Target, a type II toxin-antitoxin system RelE/ParE family toxin from Actinomycetes: MTKQRDVPRPLKRAEYALVFISSEAQKGWIDCVAAARNAMVDAWETLTRAPEQRTPRMYPLEGKLRYGTYAGQTYVRYQYKFTDSGRLWYFVEHAPKGSKTAGRVLLERCQPGHPKETE

Starting design, an 86-residue minibinder: QNFYYRFLQLFPLNALEKLERYLEEQRAAKGGPLTKEEFLAAAERFFREHAAELGISPEELRRREAKMRALLAEFSEEEFQRDMAQ

Co-folded model of the target and the binder:
Amino acid sequence: MTKQRDVPRPLKRAEYALVFISSEAQKGWIDCVAAARNAMVDAWETLTRAPEQRTPRMYPLEGKLRYGTYAGQTYVRYQYKFTDSGRLWYFVEHAPKGSKTAGRVLLERCQPGHPKETE
Amino acid sequence: QNFYYRFLQLFPLNALEKLERYLEEQRAAKGGPLTKEEFLAAAERFFREHAAELGISPEELRRREAKMRALLAEFSEEEFQRDMAQ
């Protein structure tokens, strides 16, 4: 295999690694990239840099949706809107001081939405 | 037992945020938690009124509602209330 000529994109210490919490999240991410590649690159850059920043596109969910549980830990659930109906739901895990990254963005669900929104 | 988590898997994400706002309004108008029957009626009413706007075909809606009813049937009223009280 000759696939290792590309330079990996490193993360700064202040940045977050993106990880999937399930195979469904991974499959959903692939579908989202296929549906809206540029928007998903923007989402990746935003989530690695500032996953808890509040904007019209990115914010914690409310009410019954506000919290989720993963691996025995409770997290605030965030939503990122990458198109009119395309959505990412994720948790943010903070790393201890001195870690190689700021923590992890735990991707819970990724959906491209319906075709009308890709126009 | 985790009714709400499984319920969230049944519908598209863009619908779920709007549905939760609607359900919160229903809970507030009642002045308390919804029963299983009230929850089902509210969710069905929401989707009948908003499915086209949300891009949910009539066929997909019927499938999702059938799954929702089947899921609710797995929980007693007590189990449902306990899960929703979190």

The site spanned several target strands and neighbouring loops, with the binder's second helix lying across them. Binder L13 and L16 met target W89, binder E17 reached Y59 and Q79, and binder E20 faced the loop carrying K64 and L65. All structures and outcomes here were computed, and none was measured in an experiment. Each mutant was made from and compared with the reference, the best design up to that point.

## Mutant 1: E17F + M84V

Binder E17 hydrogen-bonded to target Y59 and Q79 and lay against L61, while M84, in helix 5, contacted target K64. Predicted binding was far weaker, and the mutant could not be placed reliably. Phenylalanine cannot make glutamate's hydrogen bonds, a likely cause, though M84V may have contributed.

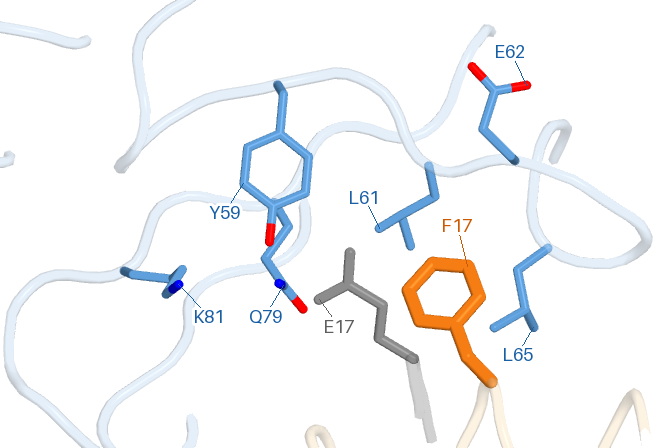
E17F near target Y59, L61 and Q79, with the old side chain gray, the new one orange and target residues blue. Only one of the repeated predictions is pictured each time, with dashes for its possible hydrogen bonds; the text counts only contacts that most of the models share.

## Mutant 2: L13I + E20D + E60K

L13 nestled among target R87, W89, R109 and Q111. E20 lay along target G63 to L65, hydrogen-bonding to the K64 backbone, and E60, in helix 4, had no lasting contact. This mutant came out far ahead in the prediction and became the reference. I13 kept the same partners, K60 stayed off the interface, and D20 retained the hydrogen bond. The shorter aspartate may have held the loop with less flexibility, but its effect was not isolated.

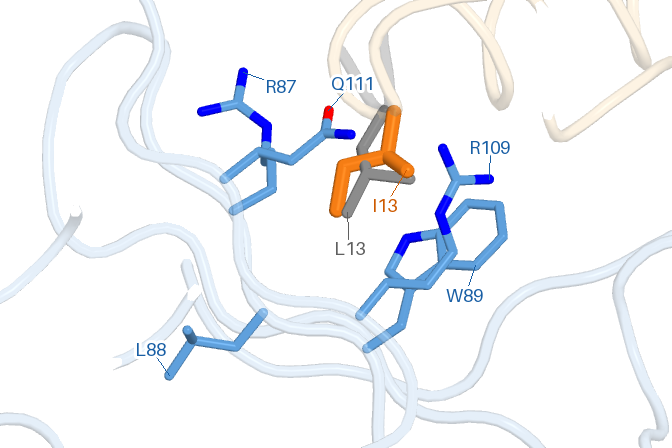
L13I among target R87, W89, R109 and Q111.

## Mutant 3: I13L + E59A

I13 sat beside target W89 and its neighbours, whereas E59, in helix 4, had no steady partner. The predicted effect was positive, and both mutations joined D20 and K60 in the new reference. The restored leucine met the same residues, although the binder's L8 and F11 backbones lost hydrogen bonds to target R109. Leucine may have fitted better, and both new residues generally favor helices.

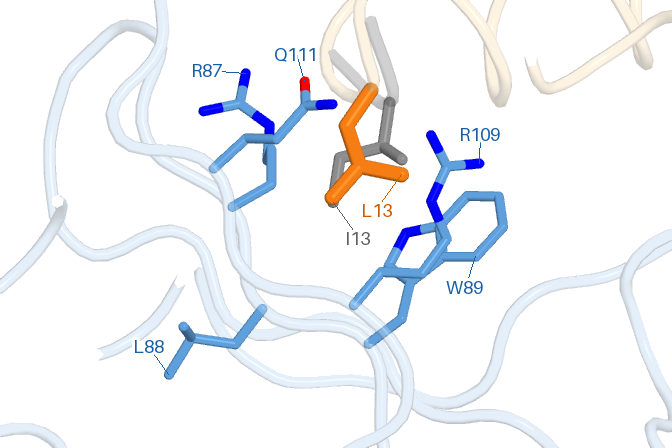
I13L beside target R87, W89 and Q111.

## Mutant 4: L16H + E17I + Q86D

L16 rested on target W89, E17 bonded to Y59 and Q79, and the binder's terminal Q86 grazed target K64. The result was a much poorer predicted binder with no dependable placement. A polar group beside tryptophan and a nonpolar one beside hydrogen-bond donors probably mismatched both surfaces.

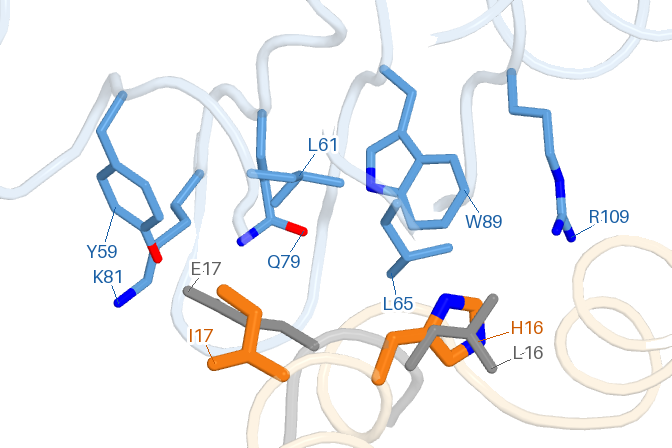
L16H and E17I near target Y59, Q79 and W89.

## Mutant 5: L13T + N14D + R27Y

Along helix 2, L13 covered the target's W89 patch, N14 touched S85 and R87, and R27 brushed K64. These mutations were expected to reduce affinity sharply. Y27 had no steady contact, but T13 added hydrogen bonds to target R109 and Q111, and D14 bonded to H114. Those bonds may not have compensated for losing leucine's nonpolar bulk.

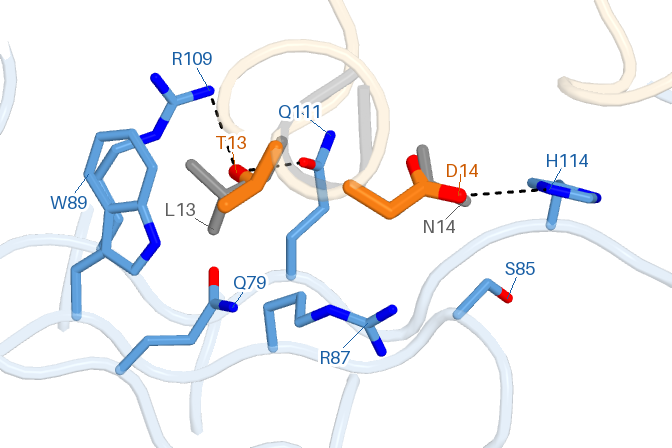
L13T and N14D with target R87, R109, Q111 and H114.

## Mutant 6: L8D + P12T + E17Q

L8, in helix 1, lightly touched target L65 and R109, loop residue P12 skimmed Q111, and E17 bonded to Y59 and Q79. The mutant fell far behind in the prediction, its position unresolved. Glutamine keeps glutamate's shape without its charge, so the charge may have mattered, though either other mutation could have disturbed the fold.

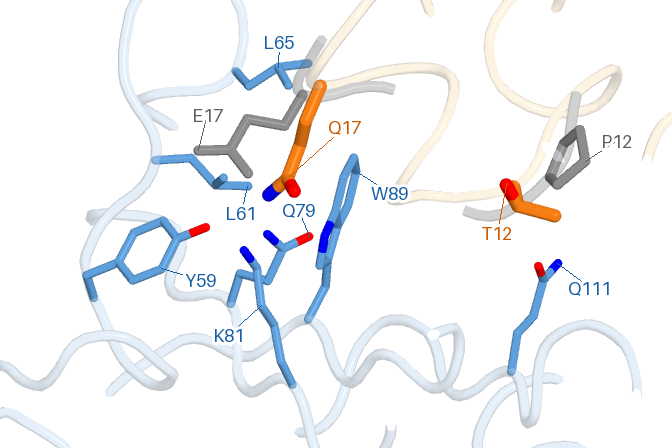
E17Q and P12T laid onto the reference pose, near target Y59, Q79 and Q111.

## Mutant 7: E17R + R27D + G55P

E17 engaged target Y59 and Q79, while R27 and loop residue G55 only grazed target K64 and H114, respectively. The predicted effect was strongly negative, and no trustworthy complex emerged. Arginine reversed the charge near target K81, plausibly causing repulsion, and proline may have strained the binder loop.

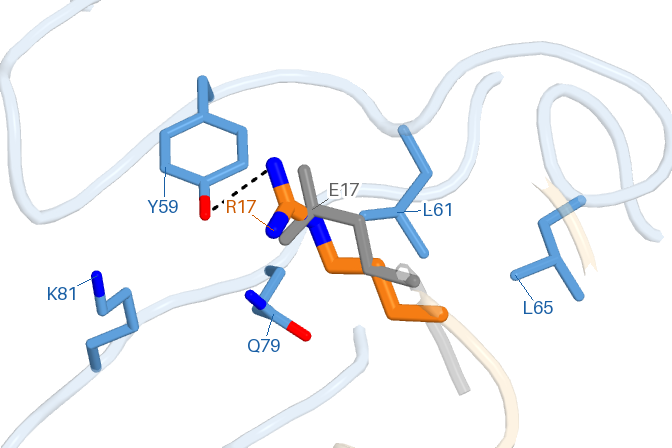
E17R beside target Y59, Q79 and K81.

## Mutant 8: Y5R + L8I

Both helix 1 residues were peripheral, Y5 near target E108 and L8 near L65 and R109. Predicted binding was much weaker. The binder docked differently, with R5 hydrogen-bonded to target H94 and I8 against Y67, T74 and Y75. The faint original contacts did not explain so large a change.

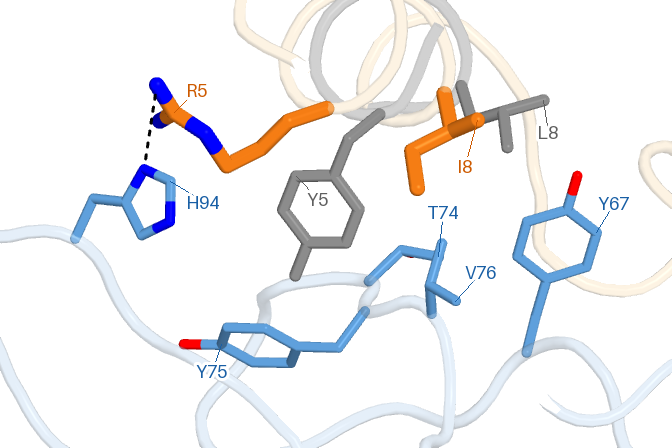
Y5R and L8I near target Y67, T74, Y75 and H94, with the old binder laid onto the new pose.

## Mutant 9: Q9F + E17R + D20E

Q9, in helix 1, just reached target R109, while E17 bonded to Y59 and Q79, and D20 to the K64 backbone. This was a far poorer predicted binder, without a credible docking arrangement. Reversing one acid's charge and lengthening the other probably upset both polar attachments.

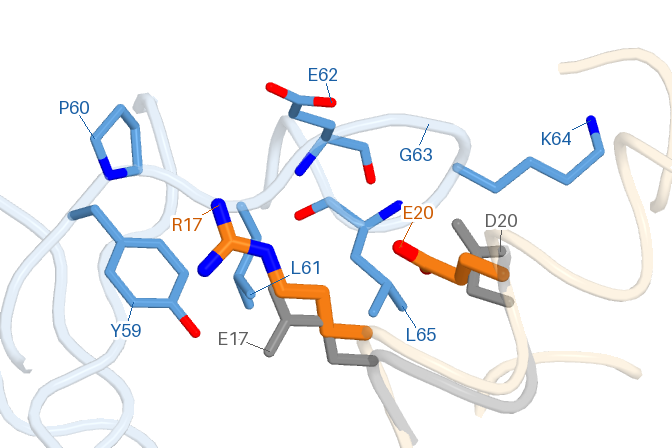
E17R and D20E laid onto the reference pose, beside target Y59, L61 and K64.

## Mutant 10: N14L + D20A

N14 lay against target S85 and R87, and D20 held the K64 backbone and touched L65. The mutant came out behind in the prediction. The binder shifted, leaving L14 with only S85 and A20 with only L65. Alanine's side chain cannot accept a hydrogen bond, which may have loosened the hold on the loop.

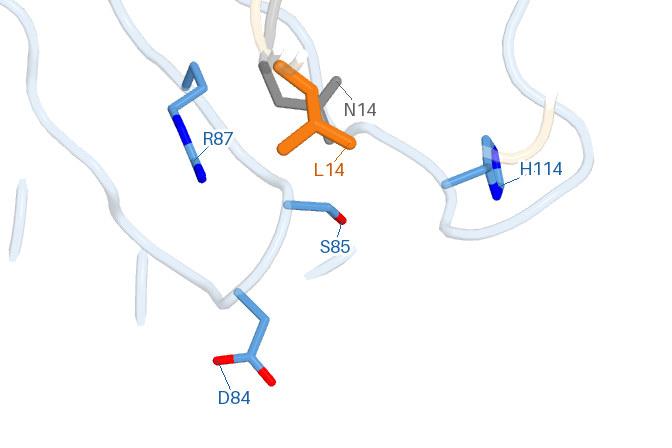
N14L near target S85, R87 and H114.

## Mutant 11: P12K + L13I

P12 skimmed target Q111 just ahead of helix 2, where L13 occupied the W89 patch. The pair was expected to reduce affinity greatly. K12 settled against Q111 and I13 kept leucine's partners, but binder N14 lost target S85 and R87. Since isoleucine had been tolerated in mutant 2, suspicion fell partly on exchanging a rigid proline for a positive charge near an arginine-bearing surface.

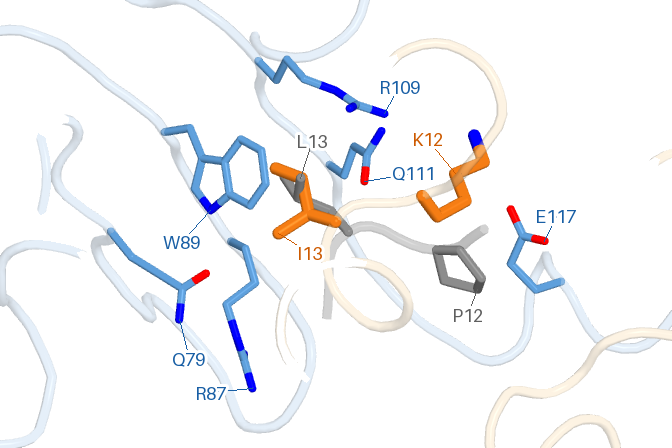
P12K and L13I with target R87, W89, R109 and Q111.

## Mutant 12: F11Q + D20W + L54A

Loop residue F11 brushed target R109, D20 bonded to the K64 backbone, and the backbone of L54, in helix 3, bonded to target H114. Predicted binding weakened greatly. W20 lay against K64 and L65 without the hydrogen bond, and A54 lost the H114 link. These losses probably outweighed new hydrogen bonds elsewhere, including one from the Q11 backbone to R109.

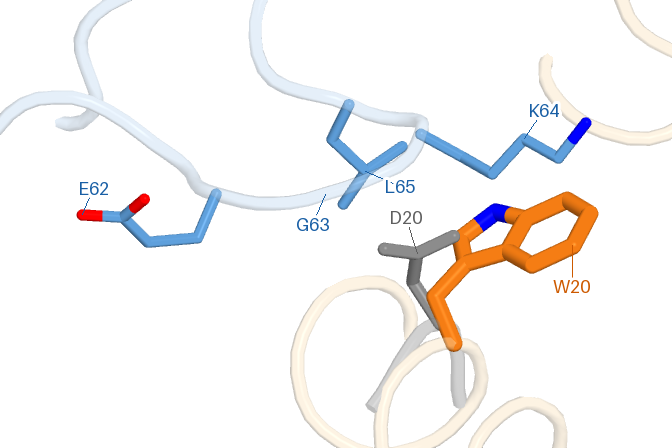
D20W beside target G63, K64 and L65.

## Mutant 13: Q9Y + M84D

Q9 made glancing contact with target R109, while M84 leaned on K64 and bonded to it through its own backbone. The predicted effect was negative. Y9 gained fuller contact with R109, but D84 kept only the backbone bond, and binder N14 lost target S85. Methionine may have suited the lysine's hydrocarbon stem better than a short acid did.

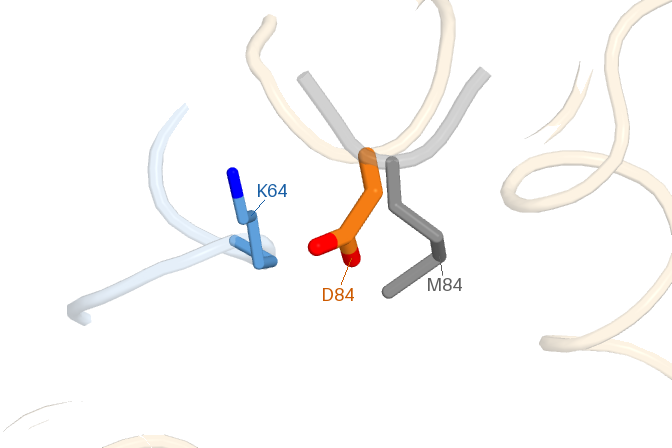
M84D beside target K64.

## Mutant 14: L16F + E17Y + R27Y

L16 touched target W89, E17 linked Y59 and Q79, and R27 grazed K64. The prediction put this mutant far behind and left its placement uncertain. Adjacent aromatic rings may have crowded the interface while removing glutamate's bonds.

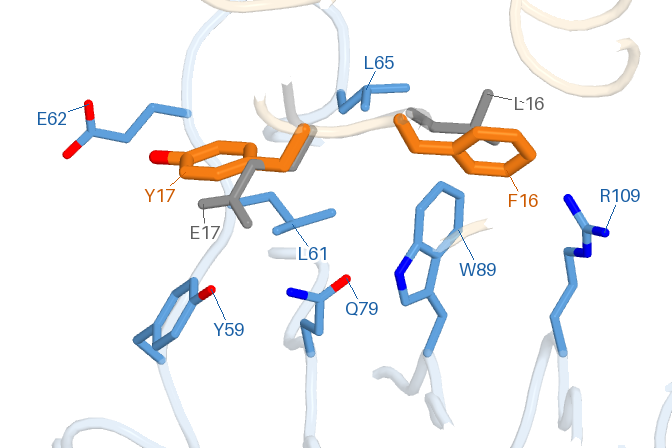
L16F and E17Y near target Y59, Q79 and W89.

## Mutant 15: L13G + E17R

L13 filled the target's W89 patch, one helical turn from E17 and its bonds to Y59 and Q79. A large loss of affinity was expected, and no reliable complex was found. Glycine removes a nonpolar side chain and tends to destabilize helices, which likely compounded the charge reversal.

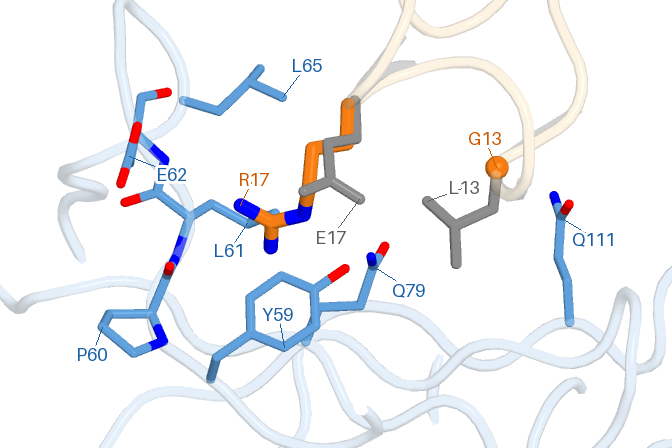
L13G and E17R laid onto the reference pose, near target Y59, Q79 and Q111.

## Mutant 16: L13I + D20E

L13 contacted target R87, W89, R109 and Q111, and D20 held the K64 loop. Though chemically conservative, the pair gave a much poorer predicted binder with no settled position. Mutant 2 had docked with I13 and D20, suggesting that the acid's length mattered. However, the starting design had docked with L13 and E20, so the combination may have been responsible.

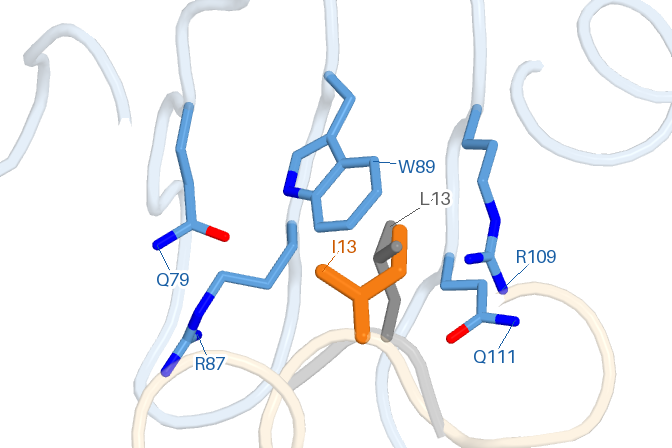
L13I surrounded by target R87, W89, R109 and Q111.

## Mutant 17: Y4F + L8A + L13K

In helix 1, Y4 rested on target K64 and L8 brushed L65 and R109, while L13 sat on the W89 patch. The predicted effect was strongly negative. The binder relocated, with F4 against target R66, Y67 and V76, and K13 bonded to the Y67 backbone. Target R87 and R109 may have repelled lysine from the original patch.

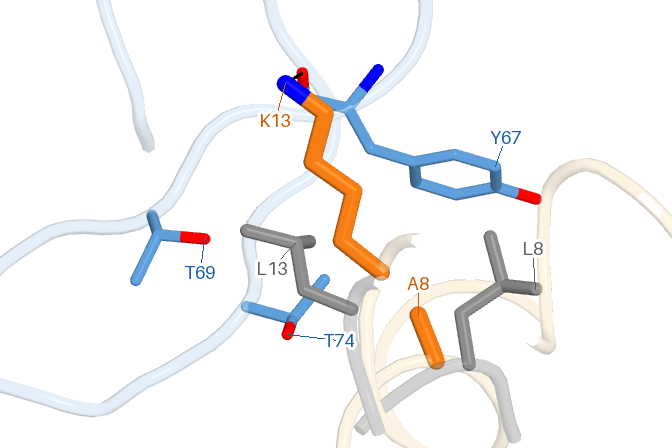
L13K and L8A near target Y67, T69 and T74, with the old binder laid onto the new pose.

## The design and its interface

Mutant 3 was the best overall, a far better predicted binder than the start, from which it differed by E20D + E59A + E60K: QNFYYRFLQLFPLNALEKLDRYLEEQRAAKGGPLTKEEFLAAAERFFREHAAELGISPAKLRRREAKMRALLAEFSEEEFQRDMAQ

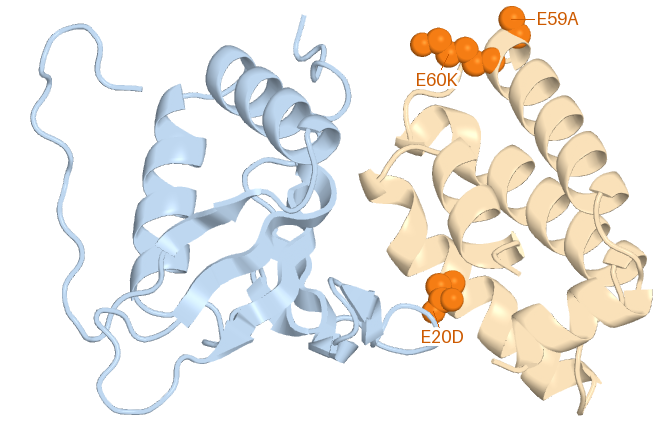
The final complex, with the target pale blue, the binder pale orange and side chains that differ from the start as orange spheres.

The predictions favored an interface carried by helix 2, with leucine at binder position 13 against target W89 and its flanking arginines, glutamate at 17 for Y59 and Q79, and aspartate at 20 for the K64 backbone. Supporting contacts came from the binder's small polar N14 on S85 and R87, nonpolar L16 on W89, bulky Y4 and M84 on K64, and the L54 backbone at H114. A59 and K60 made no steady contact, so any benefit was probably indirect.

Because mutations always came in groups, these preferences remained inferences. The clearest was to keep E17, since every mutant replacing it lost a reliable placement. The predictions also disfavored designs with glycine or a polar residue at 13, a ring at 16, or a nonpolar or longer side chain at 20. They favored preserving the leucines and acids of helix 2 over trading them for extra hydrogen bonds at the edge of the site.